# Design review: a minibinder for a Bacillales HAD hydrolase-like protein

The binder covered a largely hydrophobic surface of a HAD hydrolase-like protein from Bacillales, made up of two beta strands and the helices and loops beside them. The starting design, 63 residues long, formed backbone hydrogen bonds with both strands and laid nonpolar side chains against the helices.

Target sequence: MLQALIFDMDGTLFQTDKILELSLDDTFDHLRSLQLWDTVTPIDKYREIMGVPLPKVWEALLPDHSIEIREQTDAYFLDRIIENIKSGKGSLYPNVKEIFTYIKENNCSIYIASNGLKEYLRAIVTYYALDKWVIE

Starting binder sequence: EHRIYQFDRDTGELREVDRDEVPENYLTVPAPDPSARGASITFDEDGGVLIQYEDGRATLIRP

Predicted complex (target, then binder):
């Protein structure tokens, strides 16, 4: 008898790519306001390299900028991700809350798998009240 | 290499747990392929949970 389900947060429960692309555009708007970027957000290049560690992302997207600018950009991007989630600009996939309720009613435990920062995960759980659908 | 979390019953917060704390009879519901653009989660006709990915994969869960 099945006793537990382990769900990946990113790409199964939460539309992580949506929030990342939105936050990337915010980040490049910021760079444009500082006159550090002068074209469109390189969204297609970002999509080609998704999955690499963040420092490697900035090396690829900002190869002609200083390491100081890349580090500032990284920090800005991470802050935008959290703030966009807290502002409700992310999305769960359909029926997540109903699925959690069904699983709980069948006496199966729910676990979350992720390599995301704890602050990122907390923002998702808090905004969508996911604990309510697992505990209650 | 993903970290695993459980919801704390008293606080509702995520608490990191070791794999050994997960009951032995478990199923992992993986993320889609990185090139896929998302998942759709629905109930099937028999009351199971169907997860479909943009790349055509599907998983049926019947706890």
């Amino acid at each position: 008898m099945l006793q537990a389900l382990i769900f990946d947060m990113d790409g199964t429960l939460f539309q992580t790519d949506k929030i990342l692309e939105l936050s990337l555009d915010d980040t490049f708007d910021h760079l444009r306001s500082l006159q550090l970027w002068d074209t469109v957000t390189p969204i297609d290049k970002y999509r080609e390299i998704m999955g690499v560690p963040l420092p490697k992302v900035w090396e690829a997207l900002l190869p002609d900028h200083s390491i100081e600018i890349r580090e500032q950009t990284d920090a800005y991007f991470l802050d935008r991700i959290i703030e966009n989630i807290k502002s409700g600009k992310g999305s769960l996939y359909p029926n997540v809350k109903e699925i959690f309720t069904y699983i709980k009613e069948n006496n199966c435990s729910i676990y979350i798998a992720s390599n995301g920062l704890k602050e990122y995960l907390r923002a998702i759980v808090t905004y969508y009240a996911l604990d309510k659908w697992v505990i209650e | 290499e993903h970290r695993i979390y459980q919801f704390d019953r008293d606080t509702g917060e995520l608490r990191e747990v070791d794999r050994d704390e997960v009951p032995e009879n478990y199923l992992t519901v993986p993320a889609p392929d990185p090139s896929a653009r998302g998942a759709s989660i629905t109930f099937d006709e028999d009351g199971g949970v169907l997860i479909q990915y943009e790349d055509g994969r599907a998983t049926l869960i019947r706890p």

All structures and binding effects here were computed rather than measured, and experiments might show otherwise. Each trial was made on, and compared with, the parent sequence, meaning the best design up to that point.

## 1. Y5->S + L14->Q

Y5->S + L14->Q produced looser predicted binding than the parent sequence. Serine kept the backbone hydrogen bond to target I112 but lost the ring's contact with L121, while glutamine left target L121 and V125 for K118. Stripping nonpolar cover from this helix probably explained the loss, though neither change was tested alone.

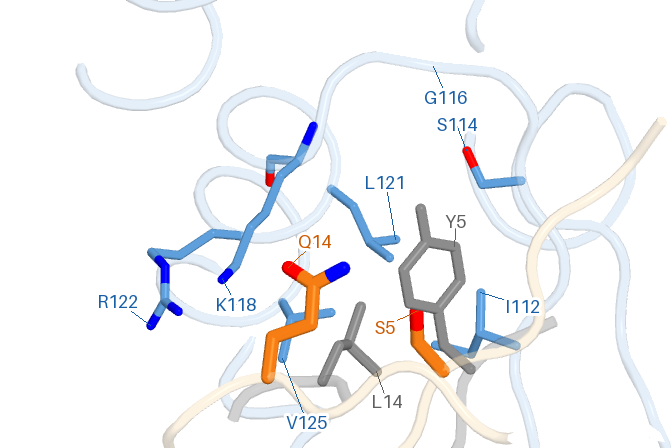
Y5->S + L14->Q near target I112, K118, L121 and V125, with old side chains in gray, new ones in orange and target residues in blue. Dashes in these pictures mark polar contacts in a single prediction; the text follows the consensus of the predictions, so the two can differ.

## 2. P23->S + E24->L

P23->S + E24->L was predicted to weaken binding. The binder's proline had rested against target Q3, A4 and Y111; serine hydrogen-bonded to Q3 but gave up the others. Leucine lost the glutamate's marginal contact with target Q3. The missing proline ring, both a nonpolar surface and a restraint on the loop, seemed the likelier cause.

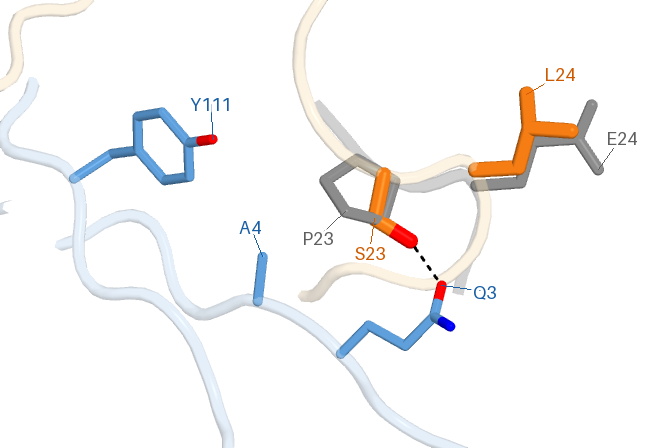
P23->S + E24->L beside target Q3, A4 and Y111.

## 3. E24->W + Y53->R

E24->W + Y53->R left the modelled stability of the complex about the same, and the parent sequence stood. Tryptophan only grazed target Q3, as glutamate had, and arginine just reached target L2, where tyrosine had made no lasting contact. Neither large side chain appeared to find much surface to bury.

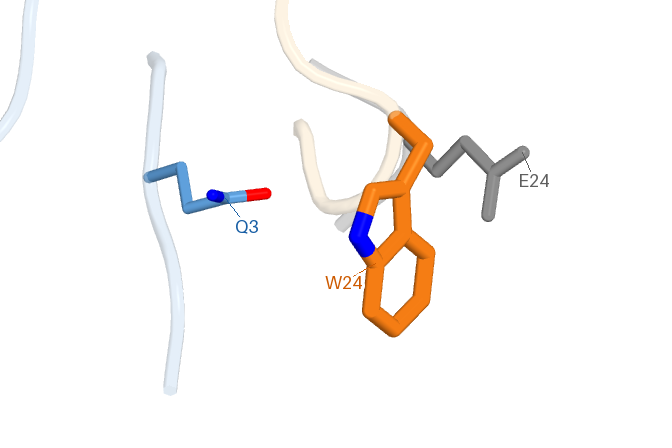
E24->W next to target Q3.

## 4. D10->K

Compared with the parent sequence, D10->K gave looser computed binding. Neither residue at this binder loop position held a contact with the target, so the contacts did not explain the cost of reversing the charge.

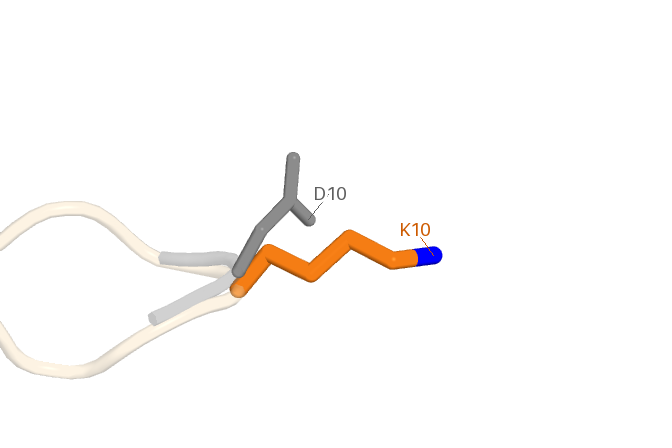
D10->K, with no target residue close enough to be drawn.

## 5. E1->Q + E13->A

E1->Q + E13->A left predicted binding essentially unchanged and was not kept. The binder's first residue still only brushed target N115. Alanine gave up the salt bridge to target R122, while a new one formed between binder E16 and target K118 and may have compensated.

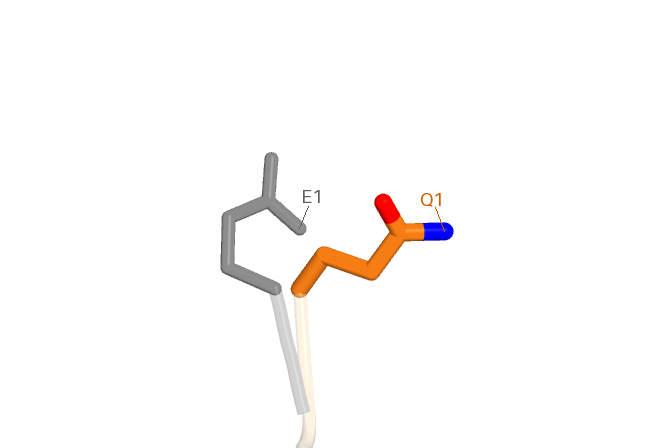
E1->Q, with no target residue within drawing range.

## 6. P32->M

P32->M had no clear effect on the modelled stability of the complex and was set aside. Proline had touched target G11, whereas methionine extended from the loop to target F7, T12 and I99. Losses elsewhere, including the backbone hydrogen bond between binder V29 and target D8, may have offset the added nonpolar contact.

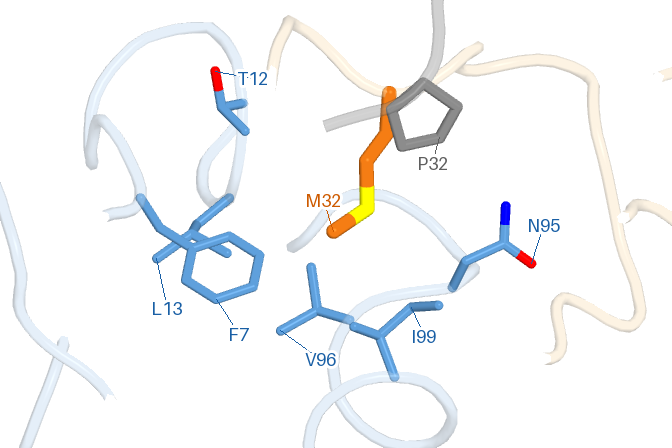
P32->M near target F7, T12 and I99, with the old binder laid onto the new pose.

## 7. Y5->W

Y5->W produced tighter predicted binding and became part of the parent sequence. On the binder's first strand, tryptophan retained the backbone pairing with target I112 and the contact with L121. It also reached target K118 and hydrogen-bonded to the backbone of S114. The indole probably suited this site between strand and helix because it offers both a broad nonpolar face and an NH donor, a reading consistent with the loss seen when serine was tried in trial 1.

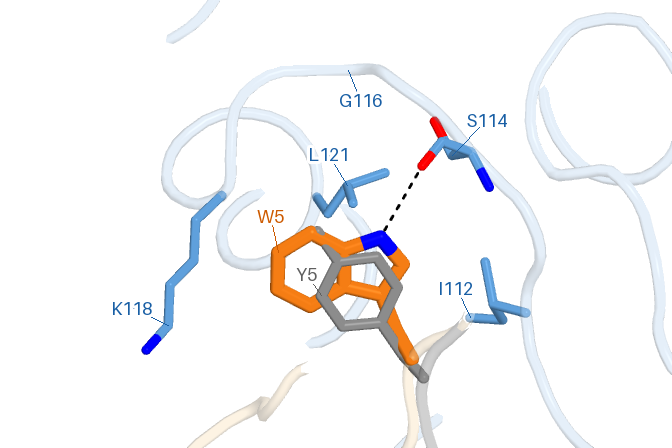
Y5->W among target I112, S114, K118 and L121.

## 8. G38->M

G38->M strengthened computed binding and was carried forward with W5. Glycine in this binder loop had made no lasting contact. Methionine lay against target F7 and I99, and its backbone hydrogen-bonded to target N95. Its flexible, nonpolar side chain probably covered an open hydrophobic patch. Methionine at binder position 32 had reached the same nonpolar residues without benefit, suggesting that the direction of approach mattered.

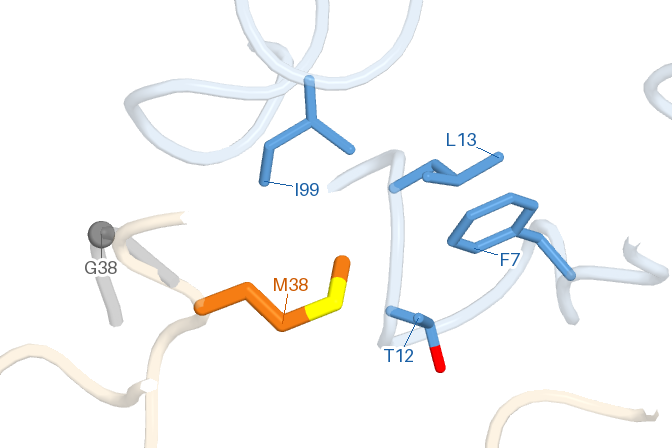
G38->M near target F7, T12, L13 and I99, with the old binder superposed on the new pose.

## 9. V17->R + R37->Y

V17->R + R37->Y stabilized the modelled complex, and both loop changes entered the parent sequence. Arginine at position 17 lay against target Y111, as valine had. Tyrosine at position 37 kept the contact with target Y93 and added P94. Aromatic rings sit well against proline, which offered a plausible explanation, but the trial did not separate the two changes.

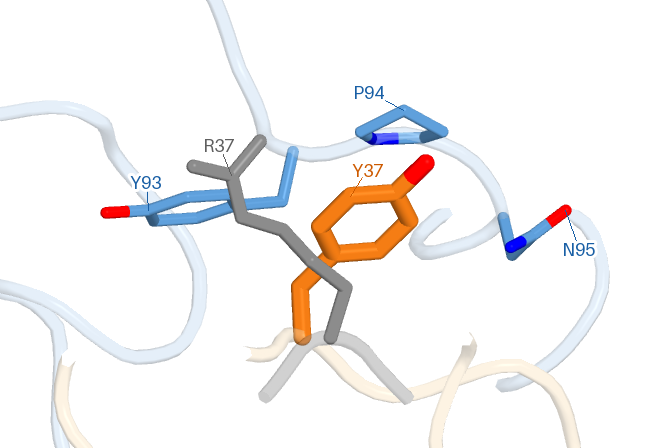
R37->Y beside target Y93, P94 and N95.

## 10. V22->T + A31->V

V22->T + A31->V gave predicted binding equivalent to that of the parent sequence, which was retained. Threonine, similar in shape to valine, preserved the contact with target Y111. The new valine settled against target D8, where alanine had only skimmed D8 and T12. A charged partner presumably offered little reward for extra nonpolar bulk.

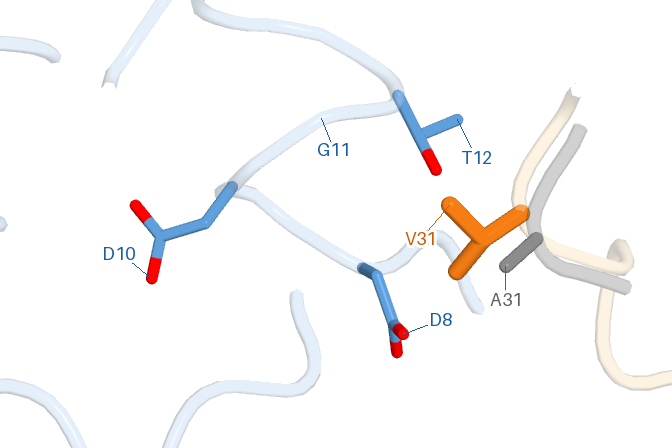
A31->V near target D8, D10, G11 and T12.

## 11. E13->K + L27->Q

E13->K + L27->Q weakened predicted binding. Lysine lost the salt bridge to target R122, replacing an attractive charge with a like one. Glutamine kept the backbone pairing with target A4 and I6 and still touched L2, but put a polar amide in nonpolar surroundings. Either could have hurt, although trial 5 suggested that the salt bridge itself was replaceable.

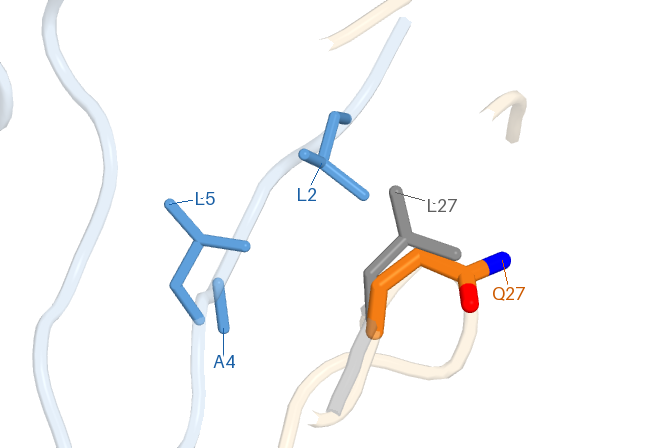
L27->Q beside target L2, A4 and L5.

## 12. I41->L + F43->I

I41->L + F43->I left the computed stability of the complex about level and was not adopted. On the binder's fourth strand, leucine kept target F7 and I99 and added Y102 and I103. The smaller residue at position 43 lost target L5, I103 and C108. Gains and losses may have balanced across this hydrophobic face.

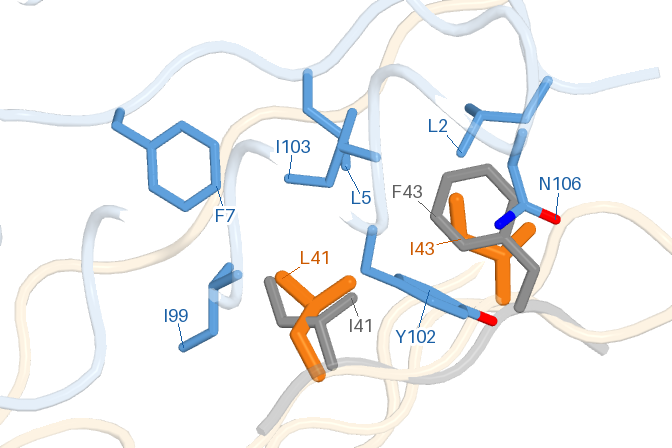
I41->L + F43->I against target L2, L5, F7, I99, Y102 and I103.

## 13. R3->K

R3->K matched the parent sequence in predicted binding and was not kept. Both residues hydrogen-bonded to target S114 and N115 through their own backbone, which probably explained why a conservative side-chain swap mattered little.

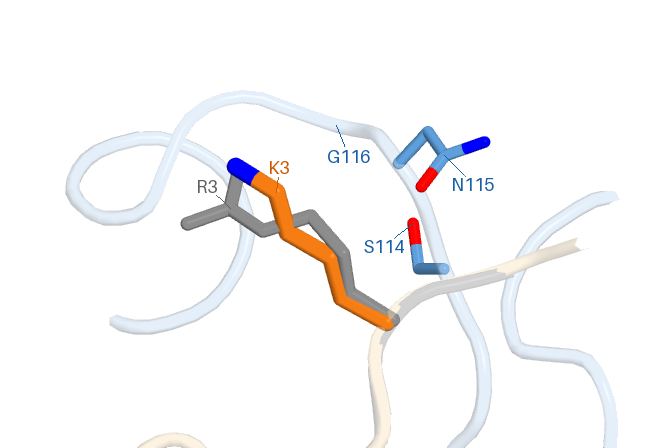
R3->K alongside target S114, N115 and G116.

## 14. Q6->F

Q6->F left computed binding much as it was, so glutamine stayed. Phenylalanine still touched target Y111 and E136 but could not reproduce the amide's hydrogen bonds to the backbone of target I110 and I135. New backbone pairing between binder R9 and target E136 may have made up the difference.

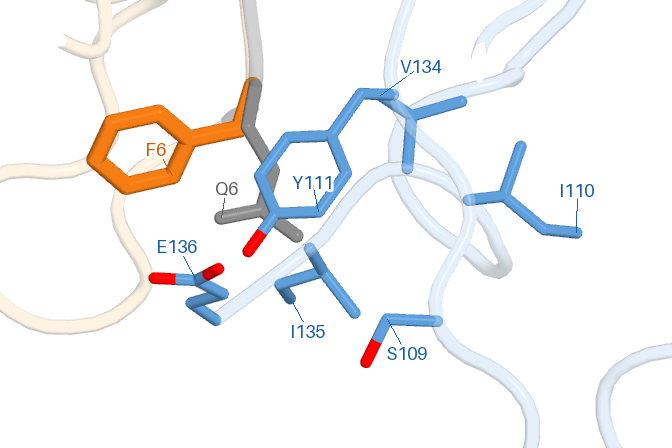
Q6->F near target I110, Y111, I135 and E136.

## 15. R3->M + A39->P

R3->M + A39->P greatly destabilized the modelled complex. Methionine preserved the backbone bonds to target S114 and N115. Proline, like alanine, scarcely met the target, but neighboring binder M38 lost its hydrogen bond to target N95. Proline lacks a backbone NH and may have distorted the binder's fourth strand, although a cost from removing the charge at position 3 could not be excluded.

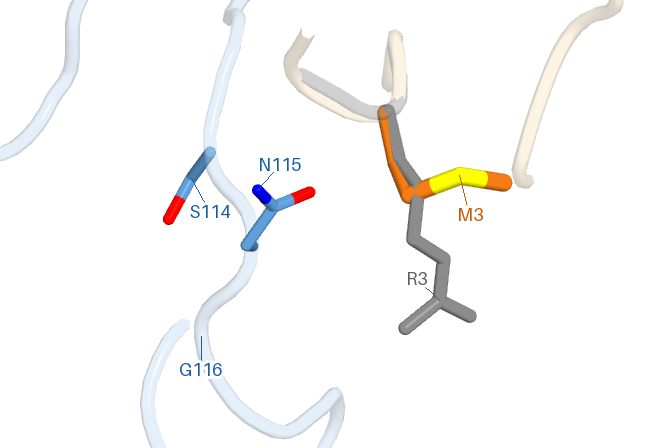
R3->M alongside target S114, N115 and G116.

## 16. D18->S

D18->S produced predicted binding on a par with the parent sequence and was not carried forward. Neither side chain engaged the target from this loop position, consistent with the neutral outcome.

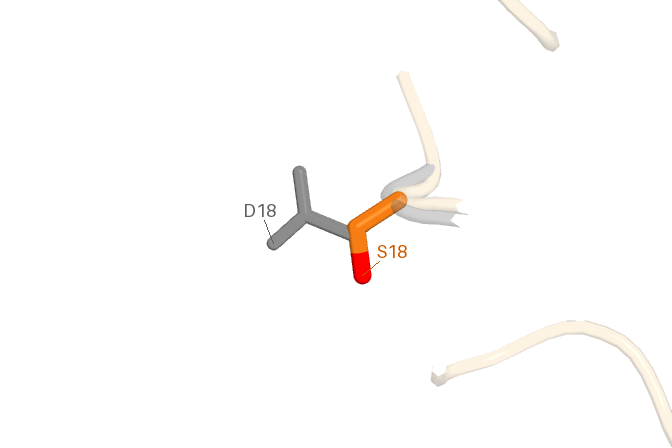
D18->S, with no target residue near enough to show.

## 17. V29->R

V29->R sharply weakened predicted binding. Valine had paired its backbone with target I6 and leaned on target F7; arginine lost both and only grazed T12. Contacts also shifted as far away as binder H2 and W5. A long, charged side chain probably could not fit this nonpolar site and disturbed the wider pose.

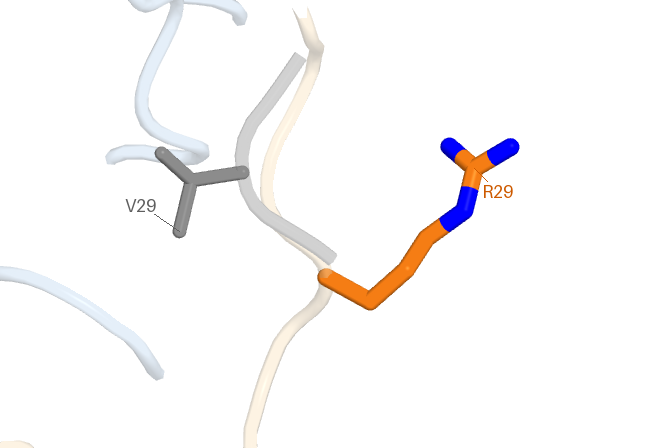
V29->R, with the old binder laid onto the new pose and no target residue close enough to be drawn.

## 18. E1->N

E1->N left the modelled complex about as stable as before and was not adopted. Asparagine made a backbone hydrogen bond to target N115, which glutamate had only brushed. Such a bond at a chain end, in competition with water, was probably worth little.

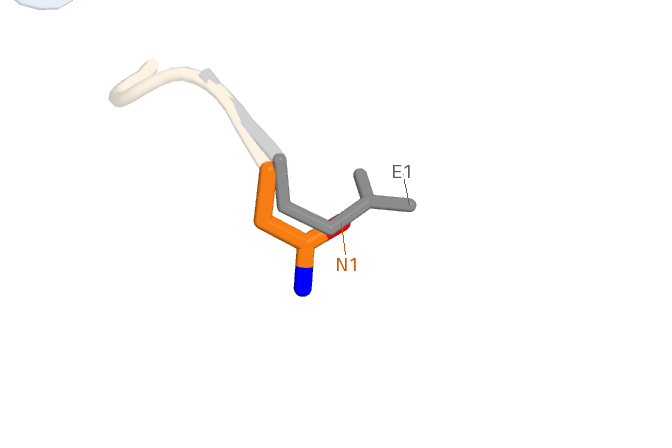
E1->N, with no target residue within drawing range.

## 19. E24->Q

E24->Q gave computed binding equivalent to that of the parent sequence and was not kept. Glutamine remained at the fringe of target Q3, as glutamate had been. Together with trial 3, this tolerance supported the inference that the loss in trial 2 came mainly from replacing binder P23.

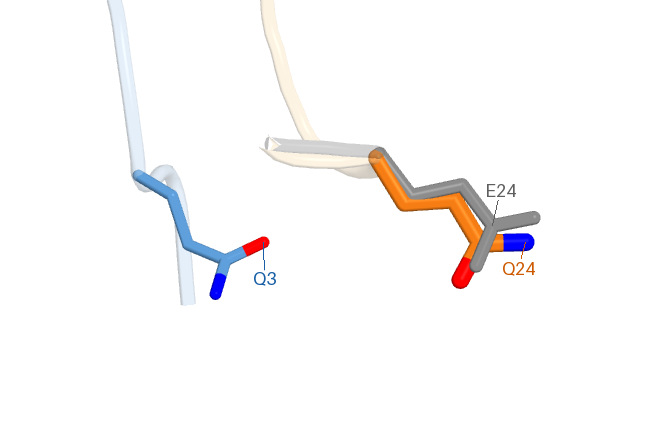
E24->Q next to target Q3.

## The final design and what the target wants

The best design came from trial 9 and carried Y5->W + V17->R + R37->Y + G38->M. It was predicted to bind far better than the starting design, with a confidently modelled interface.

Final binder sequence: EHRIWQFDRDTGELRERDRDEVPENYLTVPAPDPSAYMASITFDEDGGVLIQYEDGRATLIRP

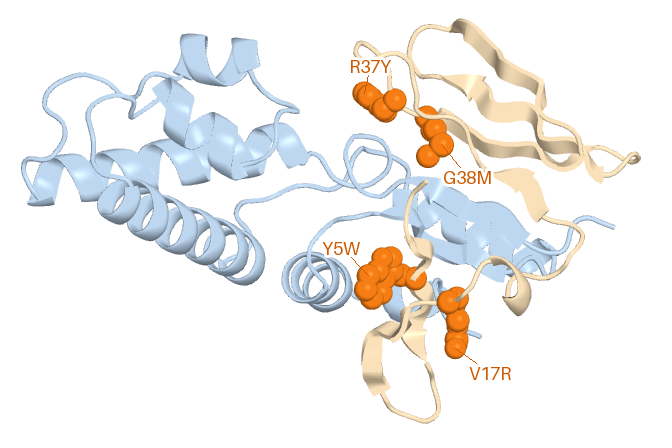
The whole final complex, with the target in pale blue, the binder in pale orange and the side chains that differ from the start as orange spheres.

The predictions favored a binder that paired its backbone with both target strands: binder positions 3 and 5 with target S114 and I112, and positions 25, 27 and 29 with target Q3, A4 and I6. On that frame, the clearest gains came from tryptophan at position 5, against target K118 and L121, and methionine at position 38, against target F7 and I99. Binder Y37, beside target Y93 and P94, was favored together with R17.

The models also favored keeping the binder's V29 and, on the evidence of paired changes, its nonpolar L14, P23 and L27. Positions 41 and 43 covered the hydrophobic face around target I99 and Y102 and accepted another nonpolar pair. Peripheral binder positions 1, 18 and 24 offered no gain.

The predictions argued most strongly against arginine at position 29 and against proline at 39 combined with methionine at 3. They also disfavored polar replacements facing target L121 and V125, lysine at binder position 10, and lysine at 13 combined with glutamine at 27.